Computational notes on a minibinder for the ribonuclease P protein component of Limnobacter

The target was the protein component of ribonuclease P from the bacterium Limnobacter, the partner of the RNA subunit in the enzyme that trims the leading end of precursor transfer RNAs. The chain modelled may be one domain of the full protein.

Target sequence: MAKTDRLMLHALFQDTPPQFGILIPKRLAKRAVDRNALKRLIRNACHDTLGNYQGKFLVRLSKPVKAVGHSDRAAWWTELQQLFSDLARRAPSQR

The binder was a 65-residue helical minibinder, and the first version of it served as the first current lead, meaning the best design so far, on which each mutant was built.

Starting binder sequence: MSKYYEKIIKVFGKKSKKFTSIFKKILKKIKSEEELKEFGNVFVEAFKEDGDEDDIIDAFKDIFN

Backbone model:
């Protein structure tokens, strides 16, 4: 398991195609527009980074978020890259 | 871990019928104790936090499709 300020990653490396789940509890992000915006950001980051690994991965929001607007996207992307940084060290190299 | 699987079922057996039915279908797709150990606690913790049942189901369907 890896974590950042607002996110958690549960990972199991397996001999399977990469499969990702995203958990954004309504209690932590009350508006559907914000949950959908965050899911889109997380899904894109998963495809960009986790798609290079084999296994099962769950990204979970772990702290309250009031809004996910256009101005927040860069900060979230940076946090997602931080969340994934340990996986690059743990996983077998695939070139 | 059949005991770990049964503990999870007991927690959810007294919740909504919709959640229990769909969760049992997801659990049938979990064939390894490693998968159950890694993701089972997240499921239970999310549910105990009064997490949205639909969001939990969707996340686990995407992992165990």
């Amino acid at each position: 398991m890896a974590k950042t300020d607002r996110l958690m990653l549960h990972a199991l490396f397996q001999d399977t195609p990469p499969q990702f789940g995203i958990l954004i509890p309504k209690r932590l992000a009350k508006r559907a527009v914000d949950r959908n915006a965050l899911k889109r950001l997380i899904r894109n980051a998963c495809h960009d980074t986790l798609g290079n690994y084999q296994g099962k991965f769950l990204v979970r929001l772990s702290k309250p978020v009031k809004a996910v607007g256009h101005s927040d996207r860069a900060a979230w992307w940076t946090e997602l890259q931080q969340l994934f940084s340990d996986l690059a060290r743990r996983a077998p190299s695939q070139r | 871990m059949s005991k770990y699987y049964e503990k999870i079922i007991k927690v959810f057996g007294k919740k909504s019928k919709k959640f229990t039915s769909i969760f049992k279908k997801i659990l049938k797709k979990i064939k390894s104790e490693e998968e159950l150990k890694e993701f089972g606690n997240v499921f239970v913790e999310a549910f105990k936090e009064d997490g949205d049942e639909d969001d939990i189901i969707d996340a686990f369907k995407d992992i165990f499709n």

The site on the target was made mostly of strands: H10, A11 and L12; Q19 through L23; and K56, F57, L58 and R60. Loop residues M1, Q14 and P25 through L28 bordered it, and K39 came from a helix. It therefore offered a greasy surface, with L12, L23 and L58 prominent, edged by the positive charges of K26, R27, K39, K56 and R60.

The starting binder met this site with its third and fourth helices and the loop between them. On helix 3, F39 lay against the target's H10, L12, K56 and L58, while V42 covered H10 and L58. Binder acids answered the basic rim: E35 formed a salt bridge with K56, E45 and E49 with R60, and D52 with K26. On helix 4, I63 rested on G21, K56 and L58. The structures were computed, and so were the binding changes, which reflect how favorably a structure prediction model judged each variant's interface; nothing here was measured.

The first mutant carried a single replacement, V42A, in the middle of helix 3, where the valine's side chain touched the target's H10 and L58. The change was predicted to be harmless, with no real gain or loss, and the current lead stayed as it was. A42 still reached H10 but no longer L58. Binder F43 picked up a contact with L23, which may have made up for the smaller side chain.

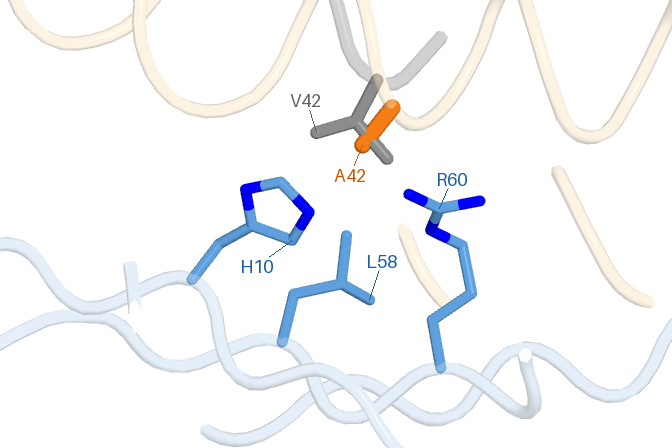
V42A in close-up, with the old side chain in gray, the new one in orange and the target's H10, L58 and R60 in blue. In every panel, a dashed line is a polar contact in that particular model; the description keeps to bonds found in a majority of the models.

Next came F39D, one position into the greasy heart of helix 3, where the phenylalanine touched H10, L12, K56 and L58. This replacement was predicted to be severely harmful and was dropped. The model could not place D39 with any confidence. A likely reason is that a small, charged side chain cannot stand in for a large aromatic one against leucines.

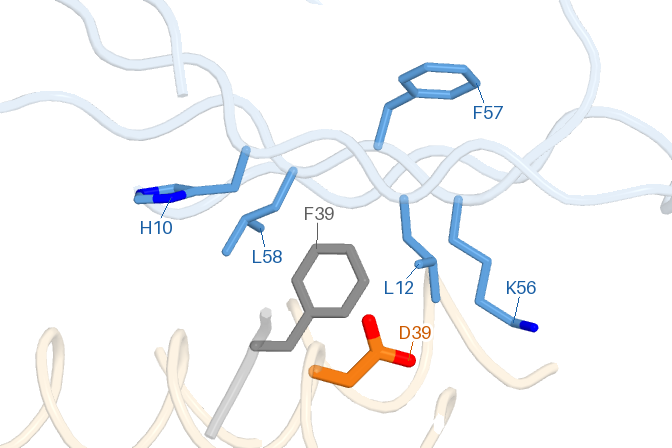
F39D in close-up, with the target's H10, L12, K56, F57 and L58.

The following mutant joined V42A + G51A. V42 had the contacts already described, and G51, in the loop between helices 3 and 4, had no lasting contact with the target. Together they were predicted to be helpful, and the pair became the current lead. A42 kept H10, A51 now met P25, and E49 also reached P25, though E38 lost its contact with A11. Since V42A alone had changed nothing much, the gain probably depended on G51A, perhaps through the small nonpolar surface it offered to the proline, but G51A was not tested by itself.

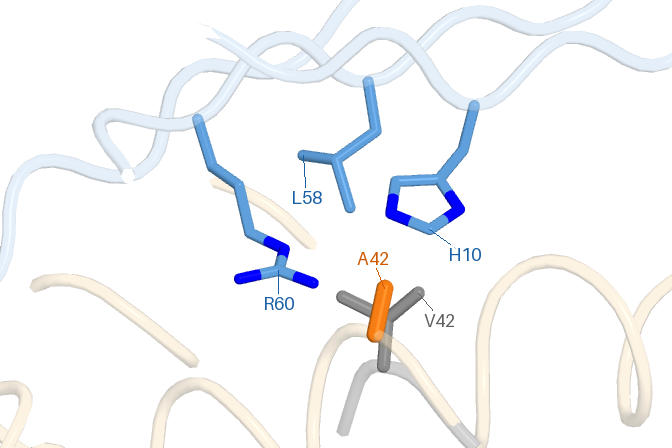
V42A from the mutant that also carried G51A, with the target's H10, L58 and R60.

S16A + A42V was then built on that lead. S16 sat in a loop away from the target, and A42 touched H10. The pair was predicted to be harmful, and the lead kept its alanine at 42. V42 regained L58, and E38 gained a side-chain hydrogen bond to the backbone of A11. Against that, F43 lost L23, E49 lost P25, and D55 lost a salt bridge with K39. Those losses may explain the decline, but the two replacements were not separated.

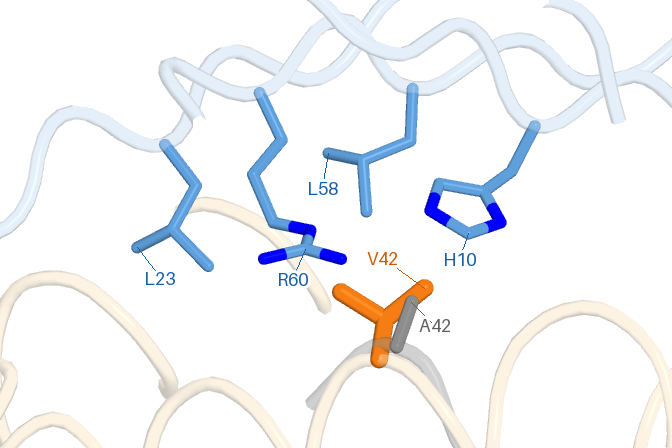
A42V in close-up, with the target's H10, L23, L58 and R60.

I56A changed a helix 4 residue that only grazed the target's L23. It was predicted to be helpful and was carried forward. A56 grazed L23 just as lightly, and the one new contact was between E49 and L28. So small a shift does not really explain the improvement.

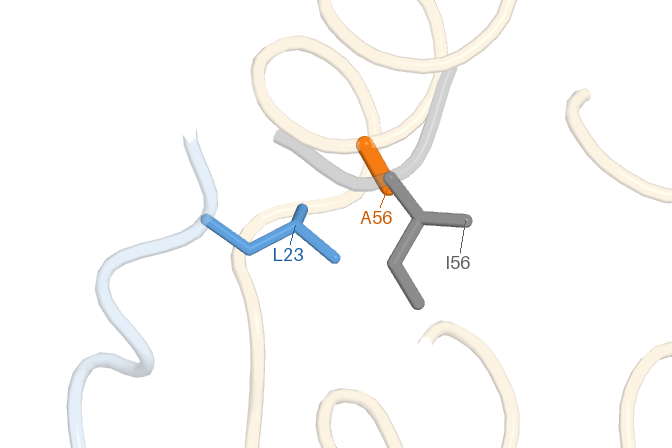
I56A in close-up, with the target's L23.

The next mutant combined F39L + D55G. F39 still covered H10, L12, K56 and L58, and D55, on helix 4, held a salt bridge with K39. The combination was predicted to be severely harmful, and the lead was unchanged. L39 kept only L12, and G55 had no side chain with which to answer the lysine's charge. E49 also lost its backbone hydrogen bond with R27 and its contact with L28. Either replacement could have contributed, and this mutant cannot divide the blame.

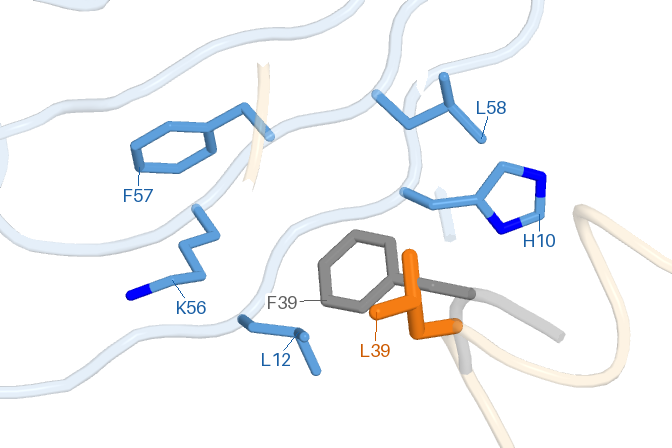
F39L from the mutant that also carried D55G, with the target's H10, L12, K56, F57 and L58.

A46E + A59F altered two small residues, one on helix 3 and one on helix 4, that both sat against L23. Once more the prediction was severely harmful, and neither replacement was kept. Neither new side chain could be placed with confidence. A charge facing a leucine and a bulky ring where an alanine had fitted are both plausible faults, but they were only seen together.

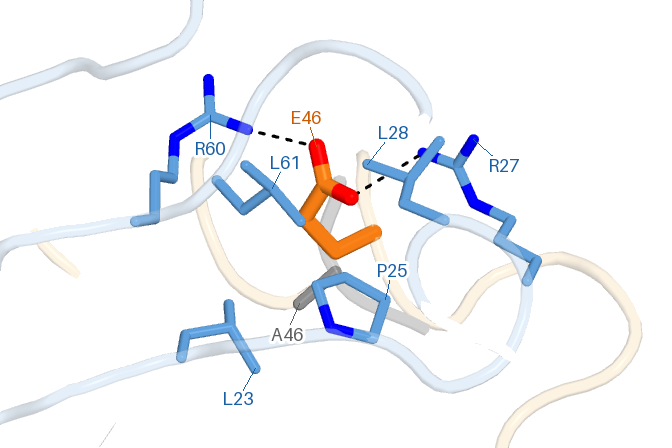
A46E from the mutant that also carried A59F, with the target's L23, P25, R27, L28, R60 and L61.

E49D + N65T followed. At the end of helix 3, E49 touched P25 and L28, and it bound R27 through both a salt bridge and a backbone hydrogen bond. N65, the binder's last residue, just brushed Q19. The pair was predicted to be helpful and joined the current lead. D49 reproduced every contact of the glutamate, as its matching charge would allow, and T65 still brushed Q19. The only addition was a hydrogen bond from the backbone of I63 to Q19, so the source of the gain remained uncertain.

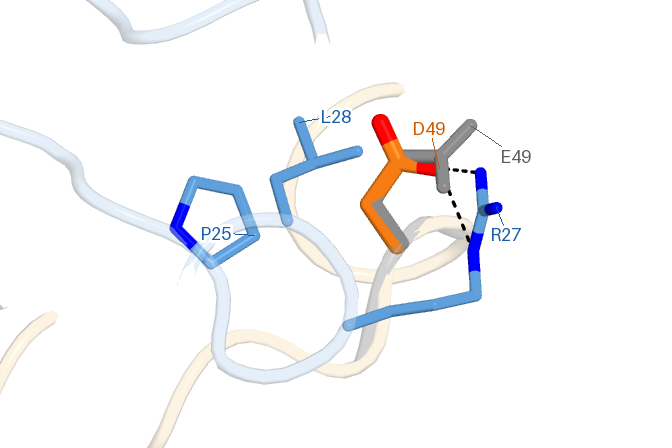
E49D from the mutant that also carried N65T, with the target's P25, R27 and L28.

E34M + A42Q returned to helix 3, where E34 lay on L12 and A42 on H10. The two together were predicted to be severely harmful and were not kept. M34 held on to L12, and Q42 even gained hydrogen bonds to H10 and R60 along with contact to L58. Meanwhile F43 lost L58 and A46 lost L23. The longer, polar glutamine may have disturbed its greasy neighbors, although E34M cannot be cleared.

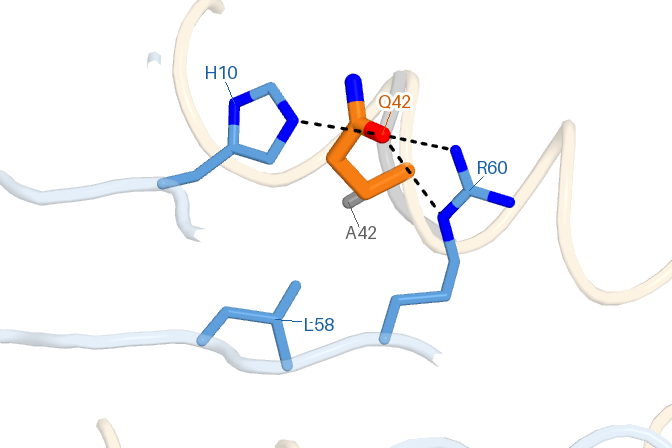
A42Q from the mutant that also carried E34M, with the target's H10, L58 and R60.

In F39L + A51P, the first residue had its usual four contacts, H10, L12, K56 and L58, and the second touched P25. This mutant too was predicted to be severely harmful, leaving the lead in place. L39 kept L12 and K56 but lost H10 and L58, while P51 made only faint contact with P25 and K26. E38 also came away from H10, and D50 from K26. The smaller, nonaromatic leucine probably covered less of the site, but the proline's share is unknown.

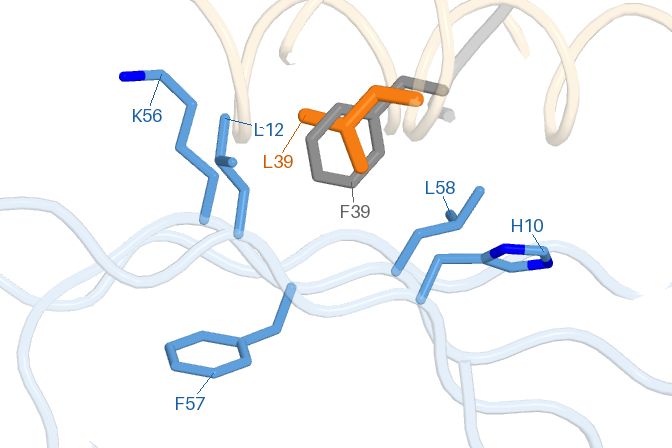
F39L from the mutant that also carried A51P, with the target's H10, L12, K56, F57 and L58.

E34D + A51L paired a shorter acid at the L12 contact with a larger nonpolar residue at the P25 contact. It was predicted to be harmful, though less so than the mutant before it, and the lead stood. D34 hardly reached L12, as its shorter side chain might suggest. L51 left P25 for L23, and A59 lost its own contact with L23. A new salt bridge between D50 and K26 did not offset this.

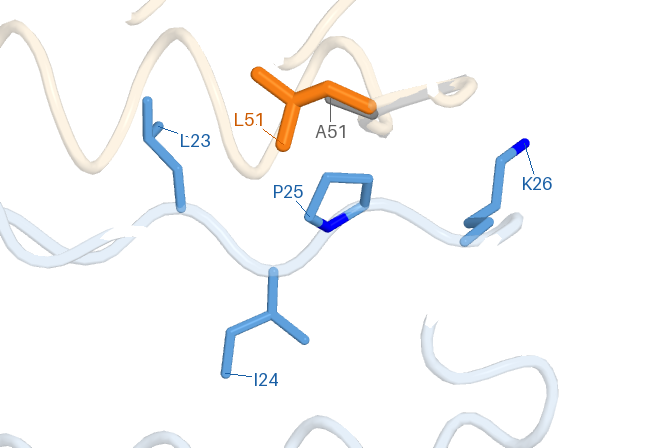
A51L from the mutant that also carried E34D, with the target's L23, I24, P25 and K26.

A51E + D62Q came next. A51 touched P25, and D62, on helix 4, skimmed Q19, F20 and G21. The pair was predicted to be severely harmful and was set aside. E51 made no lasting contact, while Q62 skimmed F20, G21 and I22. D52 gained a salt bridge with K26, but F43 lost L58, and D49 lost both P25 and its backbone hydrogen bond with R27. A charged side chain is a poor match for a proline, which may be part of the answer.

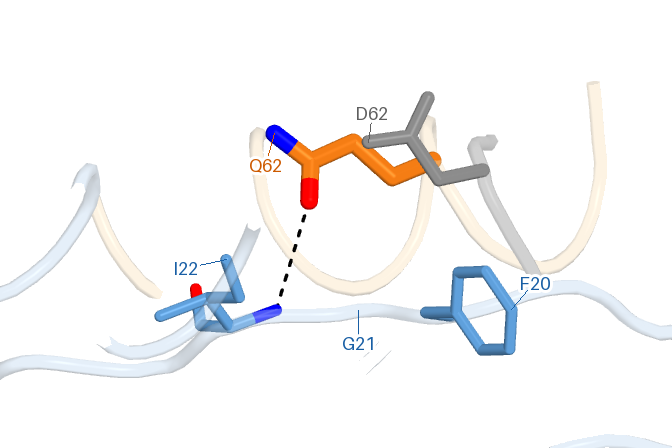
D62Q from the mutant that also carried A51E, with the target's F20, G21 and I22.

D50G was tried alone. In the loop after helix 3, D50 touched K26 and shared a backbone-to-backbone hydrogen bond with it. The replacement was predicted to be harmful, and D50 stayed. G50 only grazed P25, K26 and R27. D49 gained a salt bridge with R60 and D52 one with K26, yet D49 lost its backbone bond with R27, A46 lost L23, and I63 lost Q19. Removing a negative side chain beside a lysine likely weakened the hold on this loop.

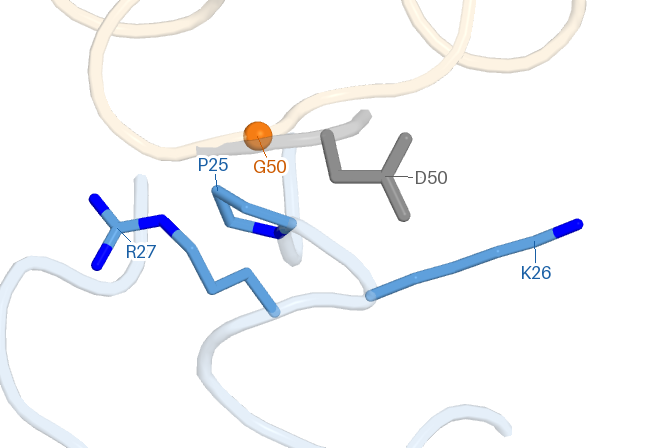
D50G in close-up, with the target's P25, K26 and R27.

E38K + F43Q changed two more helix 3 residues. E38 touched and hydrogen-bonded H10, and F43 lay on L23 and L58. The pair was predicted to be harmful and was not carried forward. K38 reached H10, A11 and L12, with a hydrogen bond to the backbone of A11, so that position did not lack contacts. Q43 kept L23 but lost L58, and A46 lost L23. Polar glutamine is less suited than phenylalanine to a leucine surface, though the lysine may also have mattered.

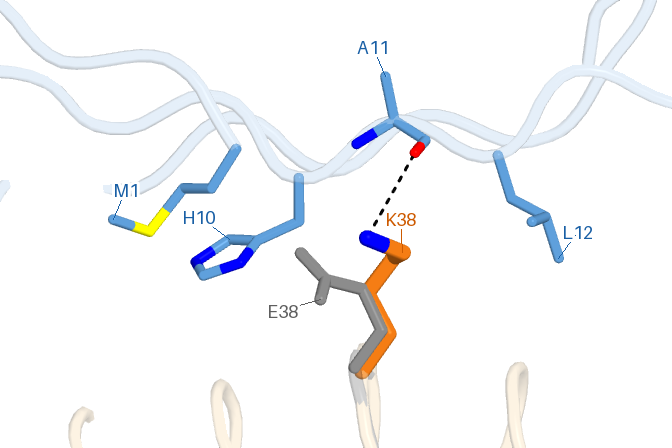
E38K from the mutant that also carried F43Q, with the target's M1, H10, A11 and L12.

E38F + F39Q moved the aromatic ring one position along the helix, replacing the glutamate at H10 and the phenylalanine that spanned H10, L12, K56 and L58. It was predicted to be severely harmful, and the lead was retained. Neither new side chain had a confident placement. The ring apparently could not do the same work from position 38, and a polar residue at 39 was a poor substitute.

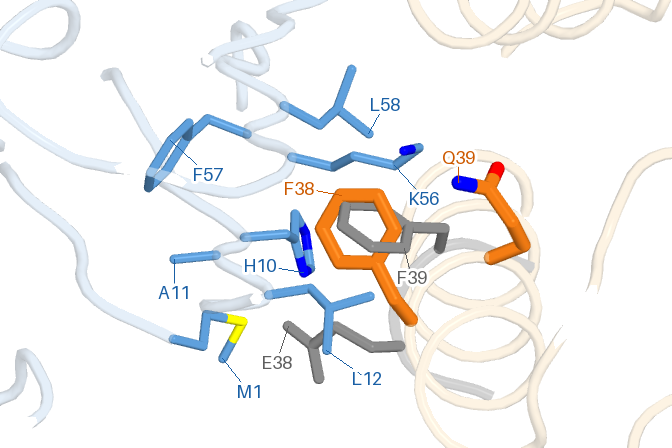
E38F + F39Q in close-up, with the target's M1, H10, A11, L12, K56, F57 and L58.

Y5A + S21K lay on helices 1 and 2, where neither original residue had any lasting contact with the target. The pair was predicted to be helpful and became part of the current lead. A5 and K21 did not touch the target either, so the contacts do not explain the gain.

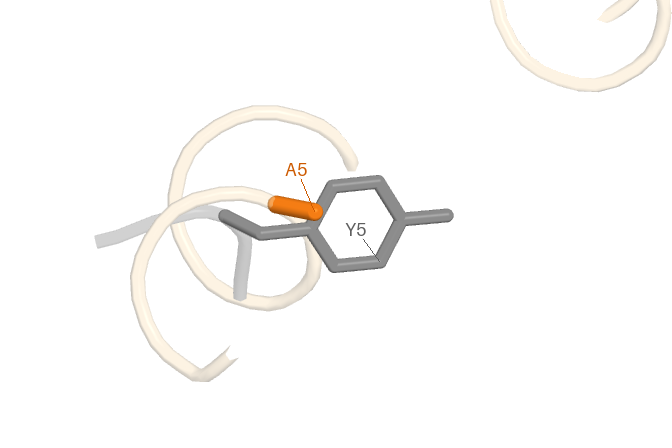
Y5A from the mutant that also carried S21K, with no target residue close enough to be drawn.

F39L + T65S was built on that updated lead, in which F39 covered F57 as well as H10, L12, K56 and L58, and T65 brushed Q19. The mutant was predicted to be harmful, and the lead held. L39 kept only L12 and L58, S65 still brushed Q19, and I63 lost its backbone bond to Q19. Losing the large aromatic surface is the likelier reason, given how little the contact at 65 changed.

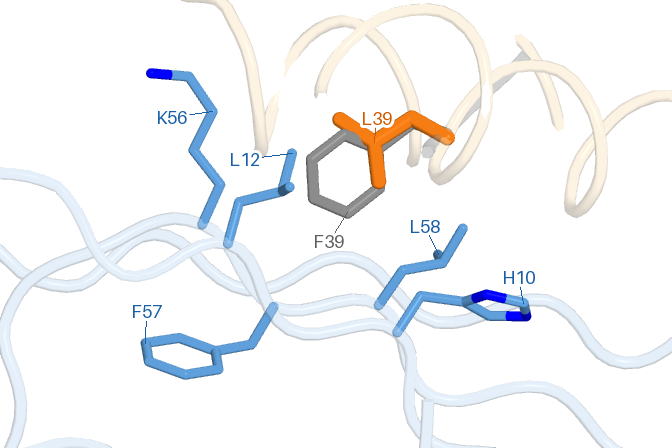
F39L from the mutant that also carried T65S, with the target's H10, L12, K56, F57 and L58.

The best design overall was therefore the lead formed by Y5A + S21K on top of V42A, G51A, I56A, E49D and N65T. Its interface was modelled with confidence and was predicted to be far better than that of the starting binder.

Final binder sequence: MSKYAEKIIKVFGKKSKKFTKIFKKILKKIKSEEELKEFGNAFVEAFKDDADEDDAIDAFKDIFT

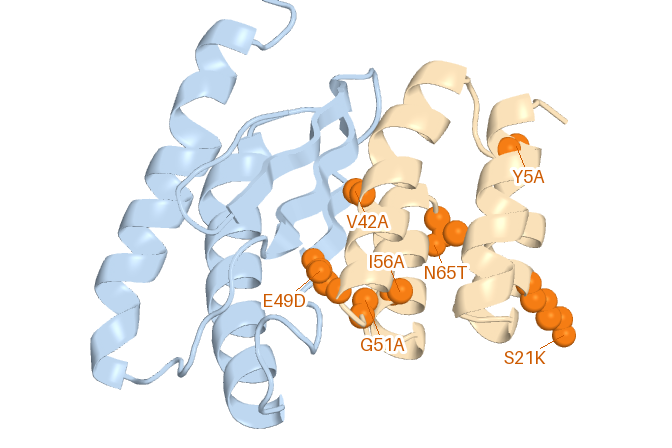
The whole final complex, with the target in pale blue, the binder in pale orange and the side chains that differ from the start as orange spheres.

Taken together, the predictions favored a binder that set a large aromatic residue against the target's H10, L12, K56 and L58. F39 filled that role. Aspartate there was severely harmful on its own, and leucine was harmful in every pairing tried, each time losing H10. Phenylalanine at 43, facing L23 and L58, also looked worth keeping, though F43Q was seen only beside E38K.

Around that core, small side chains seemed to suit the close contacts: alanine at 42 near H10, at 46 and 59 near L23, and at 51 near P25. Valine at 42 was no worse in the starting binder, so that preference is mild. Proline, leucine and glutamate at 51 all appeared in harmful mutants, but always with a second replacement.

The basic rim favored acids on the binder: E35 for K56, D49 for R27, D50 and D52 near K26, and D55 for K39. Only D50 was tested alone, and losing it was harmful; at 49, either acid could bridge R27. The predictions advise against placing charge or extra bulk over L23, or polar side chains where the phenylalanines sit. They also leave room for gains away from the interface, which these contacts cannot explain.